Nanobody replacements at the surface of YknY

The starting design is a nanobody that meets its target, the putative ABC transporter ATP-binding protein YknY, mainly through CDR2 and CDR3.

Target sequence: MTTTTPGGPVQAVLQLKALTRVHGTGAAEVHALRGIDLDVRAGELVAVMGPSGSGKSTLLTLAGGLDHPTSGQVIVEGTDITAASRSQLAALRRRSIGYVFQDYNLIPALTAAENIALPRELDGVRAGRARKEALAALAEMGLADLADRFPDEMSGGQQQRVAIARALVGDRRLVLADEPTGALDSETGEAVLGLLRSRCDAGAAGVLVTHEPRFAAWADRVVFLRDGSVVDQTLRTGAEELLAGEGAR

Starting binder: QVQLVETGGGLVQTGGSLRLSCKASGRINSDYVIGWFRQAPGKERDFVAKITLSNGATTYADSVKGRFTISRDNASNMVYLLMNNLKPEDTAVYYCAARPVGTPGGTYAEGYDYWGQGTQVTVSS

Folding the sequences together gives this model.
Amino acid sequence: MTTTTPGGPVQAVLQLKALTRVHGTGAAEVHALRGIDLDVRAGELVAVMGPSGSGKSTLLTLAGGLDHPTSGQVIVEGTDITAASRSQLAALRRRSIGYVFQDYNLIPALTAAENIALPRELDGVRAGRARKEALAALAEMGLADLADRFPDEMSGGQQQRVAIARALVGDRRLVLADEPTGALDSETGEAVLGLLRSRCDAGAAGVLVTHEPRFAAWADRVVFLRDGSVVDQTLRTGAEELLAGEGAR
Amino acid sequence: QVQLVETGGGLVQTGGSLRLSCKASGRINSDYVIGWFRQAPGKERDFVAKITLSNGATTYADSVKGRFTISRDNASNMVYLLMNNLKPEDTAVYYCAARPVGTPGGTYAEGYDYWGQGTQVTVSS
């Protein structure tokens, strides 16, 4: 007799099904995404790479419910957010999706702790508890002494770590990161990736958009985009070859 | 420093079951991820499953979902891989491996710092 749960089907935390995004009309159409299929499971970190203009940020924006696809589906934790009401999308973003913006996107009128606590407070968590969560998140980032500082009183690297703490606060099941290390030195950038990897090791699903091949080693899979489409090759093997052949080791 | 020893391999018919064990000794603690990898002749090591020791979070390769179960017993420093409904393509040397939480590796074999010697699993037609 066993008390352990058998290894049943692993439900994807993020599912993108035949996802397209087209801007403009007629001859001026820009096909940002041309039919993307992607599943990201609990415990999985997926790196999305490709040249500028390949659709990486568009993929994240759609996955986070911040824009609507032209066609196809976005499903988060089993909820099809393609058809979700604005109220449902807002709730989903507050409780399930952590988004790390390339440009930090901290609210200048709020302190570091207030920025981190805000998504929790908007989801109805009592202010005292939301602050406790924010302080714990800051301590994890090595920023406990900055809790009451405003964004203009912090370095870019400190602001980025606050933005990451905001994305990770609560038990977010999906973390979406858009070039989260682009403004950071190598050591700080690796520390940021360590935090993302650790959250995924604990069961979250993550998508990391990056152009830096050395960060592919943190991911479970690497997906290459070009001109709005996934390049067809075996991702884990390809990532290992890229890392081994380019001195990334 | 860290030693990993796999046991439980063997010969089994298609549809059969085996349970592999990985005994970890040395400096293994709750801050580790333990993974199972397998290597068929002429192929590279492939990810099978991983478990985070602190909270039991698991990830499985697509090829084994619904058939394999990874589990842990932290008190005995044991990690198990229960393999049900075995198929000939599951034939391989199975390795357990360890890496600290939050380090590179994910499901990549090259990211794991410590490796066992492997145990053979053979699934006959």

Numbering runs sequentially along each chain. The binder's V33, K50, T52, R99 and G102 gather around the target's helical D201, while the binder's P104 through Y108 lie along the target's A217, W218 and D220. All structures and changes in binding here are predicted, not measured. Each design alters the binder and is compared with the baseline, the best design so far.

The binder's A109, in CDR3, has no steady target contact. Is A109R predicted to harm or help the complex? Neither; it is roughly neutral, and the baseline stays. The arginine lands near the target's R236, a like charge, and finds no favorable partner.

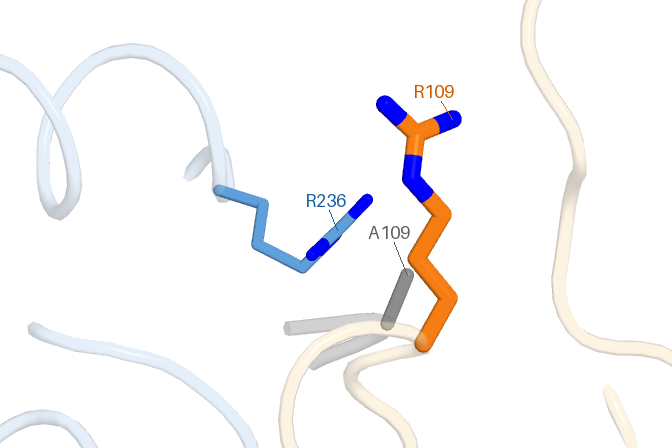
A109R beside the target's R236, with the old side chain gray, the new one orange and target residues blue. Throughout, dashed lines are the polar contacts of just the one model drawn; the discussion ignores those that don't recur across predictions.

Would A109G, trimming that same free alanine, strengthen the modelled grip? No, binding stays roughly where it was, as does the baseline. Glycine makes no steady contact either. Elsewhere, the binder's T59 gains a hydrogen bond to the target's A42 backbone, while its T107 leaves the target's D220. Position 109 seems to contribute little.

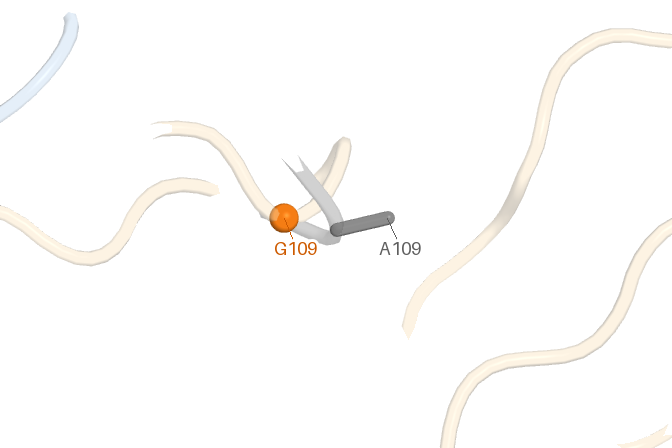
A109G, with no target residue close enough to draw.

In CDR3, G102 hydrogen-bonds through its backbone to the target's D201, and G106 grazes the target's R197, A217 and D220. Would G102T with G106M hurt how the binder sticks? Yes, it is predicted to hurt greatly, and both are dropped. No reliable bound arrangement emerges. Glycine permits tight fits and unusual backbone angles, which either replacement might disturb.

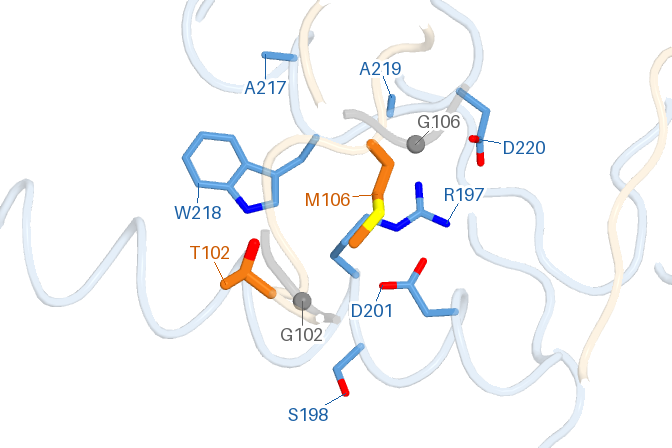
G102T and G106M laid onto the earlier pose, near the target's R197, D201, A217 and D220.

What happens to predicted binding when that lightly touching glycine changes alone, as G106L? It deteriorates, so the baseline stands. Leucine rests against the target's A217, W218 and A219, but the binder shifts. This branched side chain may fit only by displacing the loop, so added contact need not mean a better fit.

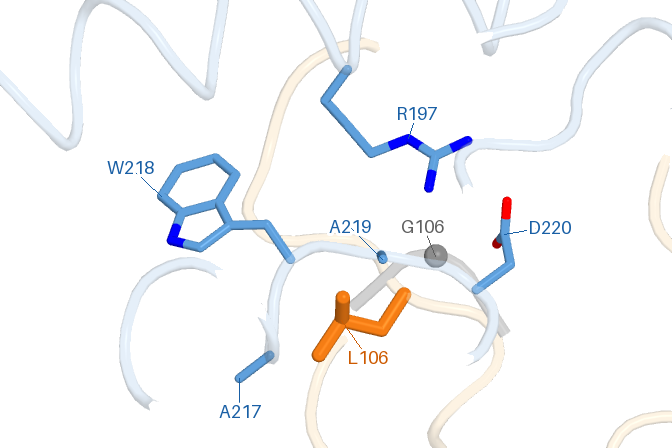
G106L near the target's R197, A217, W218, A219 and D220.

The binder's T107, in CDR3, leans on the target's D220. How does T107F affect the computed favorability of binding? It goes up, and this design becomes the baseline. Phenylalanine lies against the target's E44 and D220, with a backbone hydrogen bond to the latter, and the binder's T59 bonds to the target's A42 backbone. The broad ring probably covers surface that threonine cannot reach.

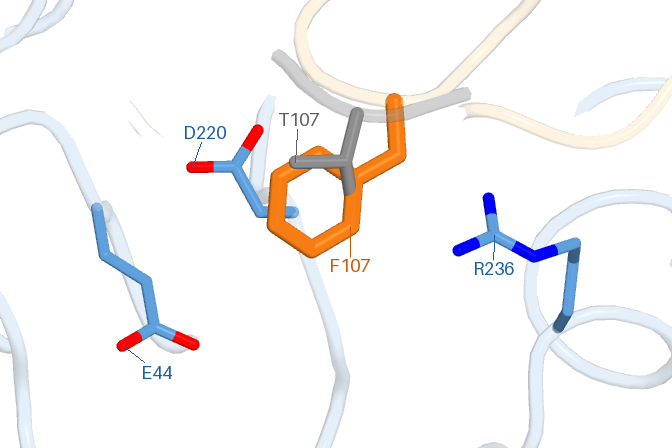
T107F with the target's E44, D220 and R236.

V33 in CDR1 rests on the target's D201, T58 in CDR2 brushes the target's A42, and Y108 in CDR3 skims the target's A217, A219 and A239. Do V33I, T58A and Y108G together reduce predicted binding? Yes, sharply, and none is kept. I33 still meets D201, but the binder moves, and its K50 and T59 lose hydrogen bonds to the target's G43 and A42 backbone. Its E110 also nears the target's like-charged E240. No single replacement can be blamed.

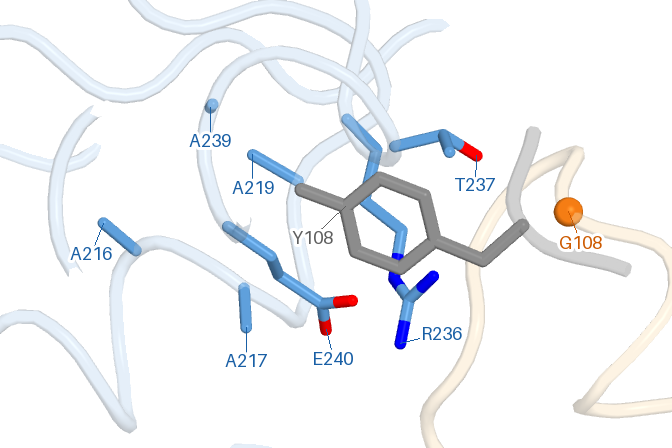
Y108G near the target's A217, A219, R236 and A239.

The binder's V33 and G102 both engage the target's D201, and its T59 bonds to the target's A42 backbone. Are V33K, T59Y and G102Y expected to help or harm? They are very harmful, leaving the baseline in place. The complex has no dependable pose. Three larger side chains at close contacts may simply crowd the interface.

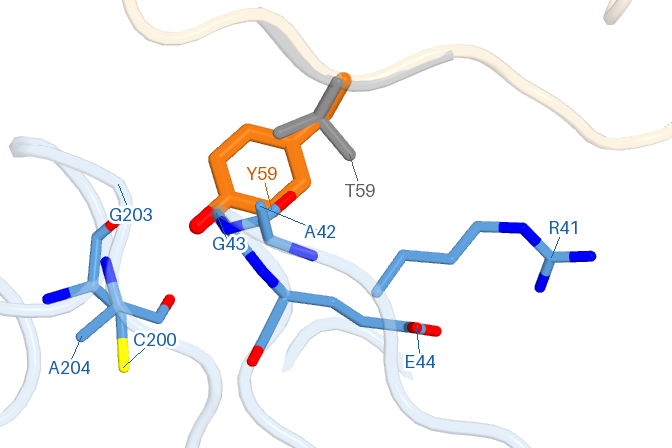
T59Y laid onto the earlier pose, near the target's R41, A42, G43 and G203.

The binder's T58 only brushes the target's A42, and its E110, in CDR3, has no steady partner. Would T58Q with E110L strengthen the predicted grip? Yes, and both join the baseline. Q58 remains marginal, while L110 settles against the target's E240. The binder shifts, its E44 forming a salt bridge with the target's R236 and its K50 trading the target's D201 for D220. Removing an acid near an acidic stretch plausibly helps, though the pair shares the credit.

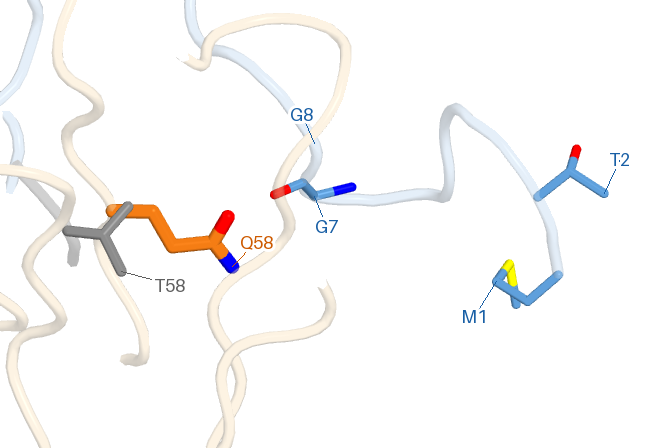
T58Q near the target's M1, T2, G7 and G8.

The binder's F107 now nestles among the target's A216, A217, D220, R221, V222, A239 and L243, with a backbone hydrogen bond to A219. Would F107I hurt how it sticks? Yes, it is predicted to hurt badly, so phenylalanine stays. Isoleucine keeps only D220 as a partner. Hydrophobicity alone appears insufficient; this largely nonpolar pocket seems to need the ring's reach and shape.

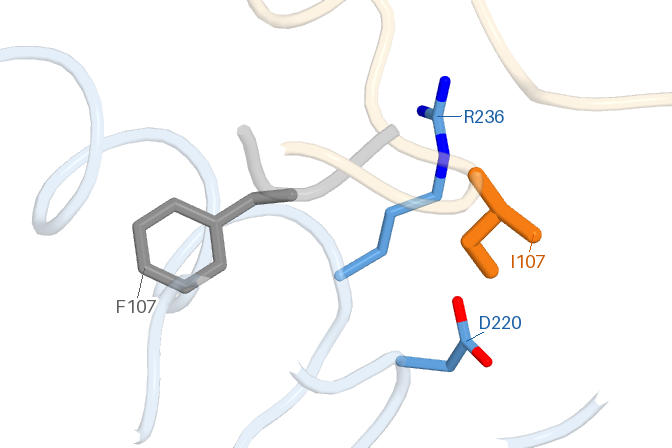
F107I with the target's D220 and R236, the old binder laid onto the new pose.

T52 in CDR2 touches the target's D201 and bonds to its backbone. The binder's G102 also bonds to D201, and its G106 to the target's A217 backbone. What happens to modelled binding with T52Y, G102Y and G106W? It deteriorates severely, and the baseline holds. No credible pose is found, perhaps because three bulky rings cannot fit where small residues approach so closely.

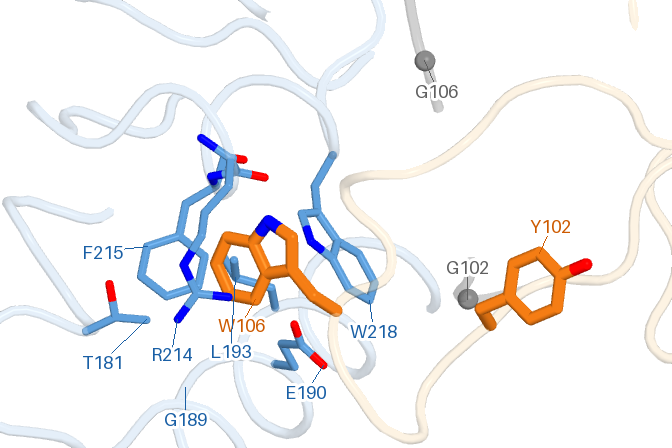
G106W and G102Y laid onto the earlier pose, near the target's L193, R214, F215 and W218.

D31 in CDR1 has no lasting target contact, while the binder's L110 rests on the target's E240. How do D31N and L110R affect the computed favorability of binding? It falls steeply, and both are discarded. Neither new residue holds a contact, despite the acids near R110. The binder shifts, losing its salt bridge to the target's R236 and backbone bonds to the target's A217 and W218. Losing leucine's packing is the likelier cause, though it is not tested alone.

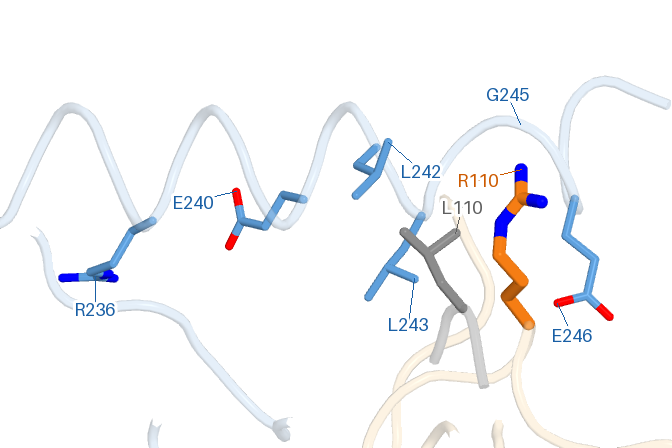
L110R near the target's R236, E240, L243 and E246.

In CDR3, G105 and G106 bond to the target's backbone at W218 and A217 respectively, and Y108 leans on the target's D220. Do G105S, G106R and Y108G reduce predicted binding? No, they increase it, and all three enter the baseline. S105 hydrogen-bonds to the target's R197 and D220. R106 keeps the A217 bond and adds a salt bridge to the target's E246, while G108 hardly meets D220. The new polar pairings may explain the gain, and unlike leucine, arginine at 106 can reach a charged partner. Their separate contributions are unknown.

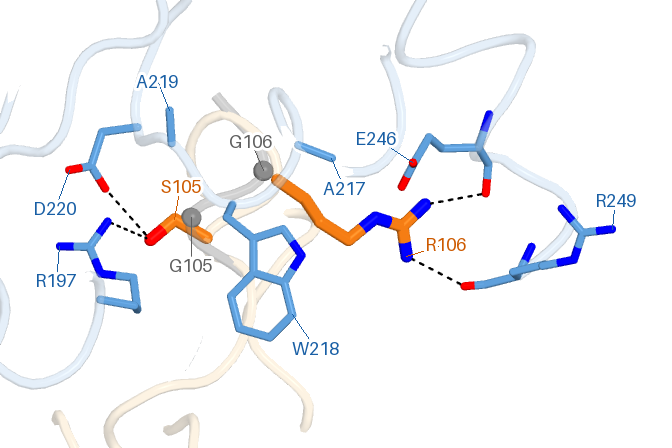
G105S and R106, from G106R, near the target's R197, A217, D220 and E246.

The binder's V33 sits against the target's D201, and its Q58 grazes the target's T3, T4, Q11 and A42. Are V33T and Q58M predicted to help or harm? They do substantial harm and are not retained. The binder moves, and neither new side chain keeps a steady contact. Threonine is about valine's size, so its polarity may matter, but Q58M could equally contribute.

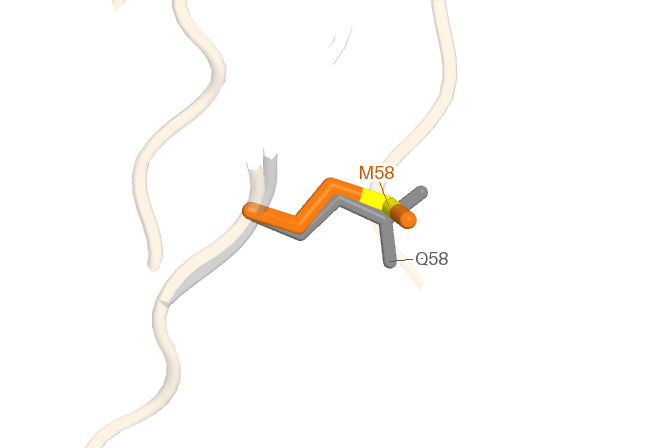
Q58M, with the old binder laid onto the new pose and no target residue close enough to draw.

The binder's G102 bonds to the target's D201, and its F107 fills the pocket around the target's A216, V222 and L243. Would G102S with F107W strengthen the modelled grip? No, it weakens it drastically, and the baseline is unchanged. No trustworthy pose results. Tryptophan may overfill the pocket, but every design replacing G102 also loses its pose, so the cause is unresolved.

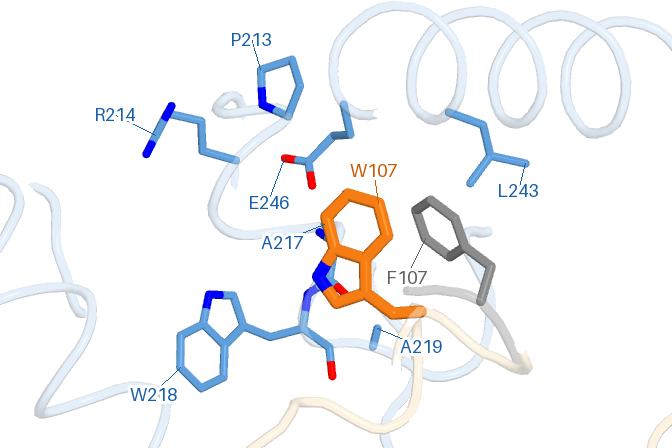
F107W laid onto the earlier pose, near the target's A217, W218, L243 and E246.

The best design overall carries T58Q, G105S, G106R, T107F, Y108G and E110L. It is predicted to bind far better than the start, with a confidently modelled interface.

Final binder: QVQLVETGGGLVQTGGSLRLSCKASGRINSDYVIGWFRQAPGKERDFVAKITLSNGAQTYADSVKGRFTISRDNASNMVYLLMNNLKPEDTAVYYCAARPVGTPSRFGALGYDYWGQGTQVTVSS

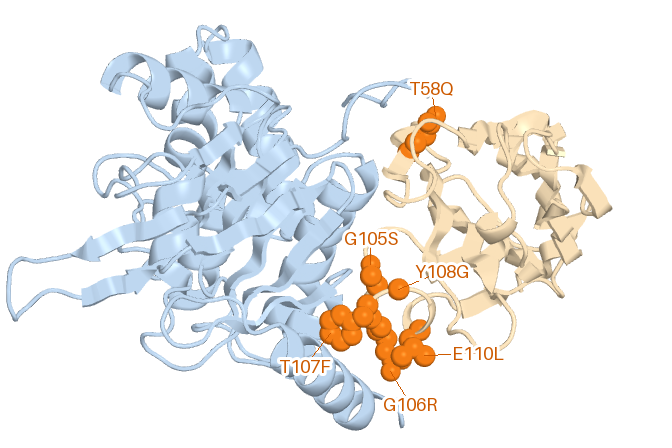
The final complex, with the target pale blue, the binder pale orange and side chains differing from the start as orange spheres.

The predictions favor a binder that holds two neighboring patches. The target's D201 suits a close-fitting cluster of the binder's V33, T52, V101 and G102, with salt bridges from K50 and R99. The target's pocket around A216, V222 and L243 favors phenylalanine at binder position 107, the best-supported single choice.

Around that ring, the predictions favor a small hydrogen-bonding side chain at 105 for the target's R197 and D220, a long basic one at 106 for the target's E246, and leucine at 110 against the target's L243, although these are only tested in combinations. Position 109 appears tolerant. The models argue against isoleucine at 107 and leucine at 106 and, less directly, against a charge at 110 or any change to V33 or G102.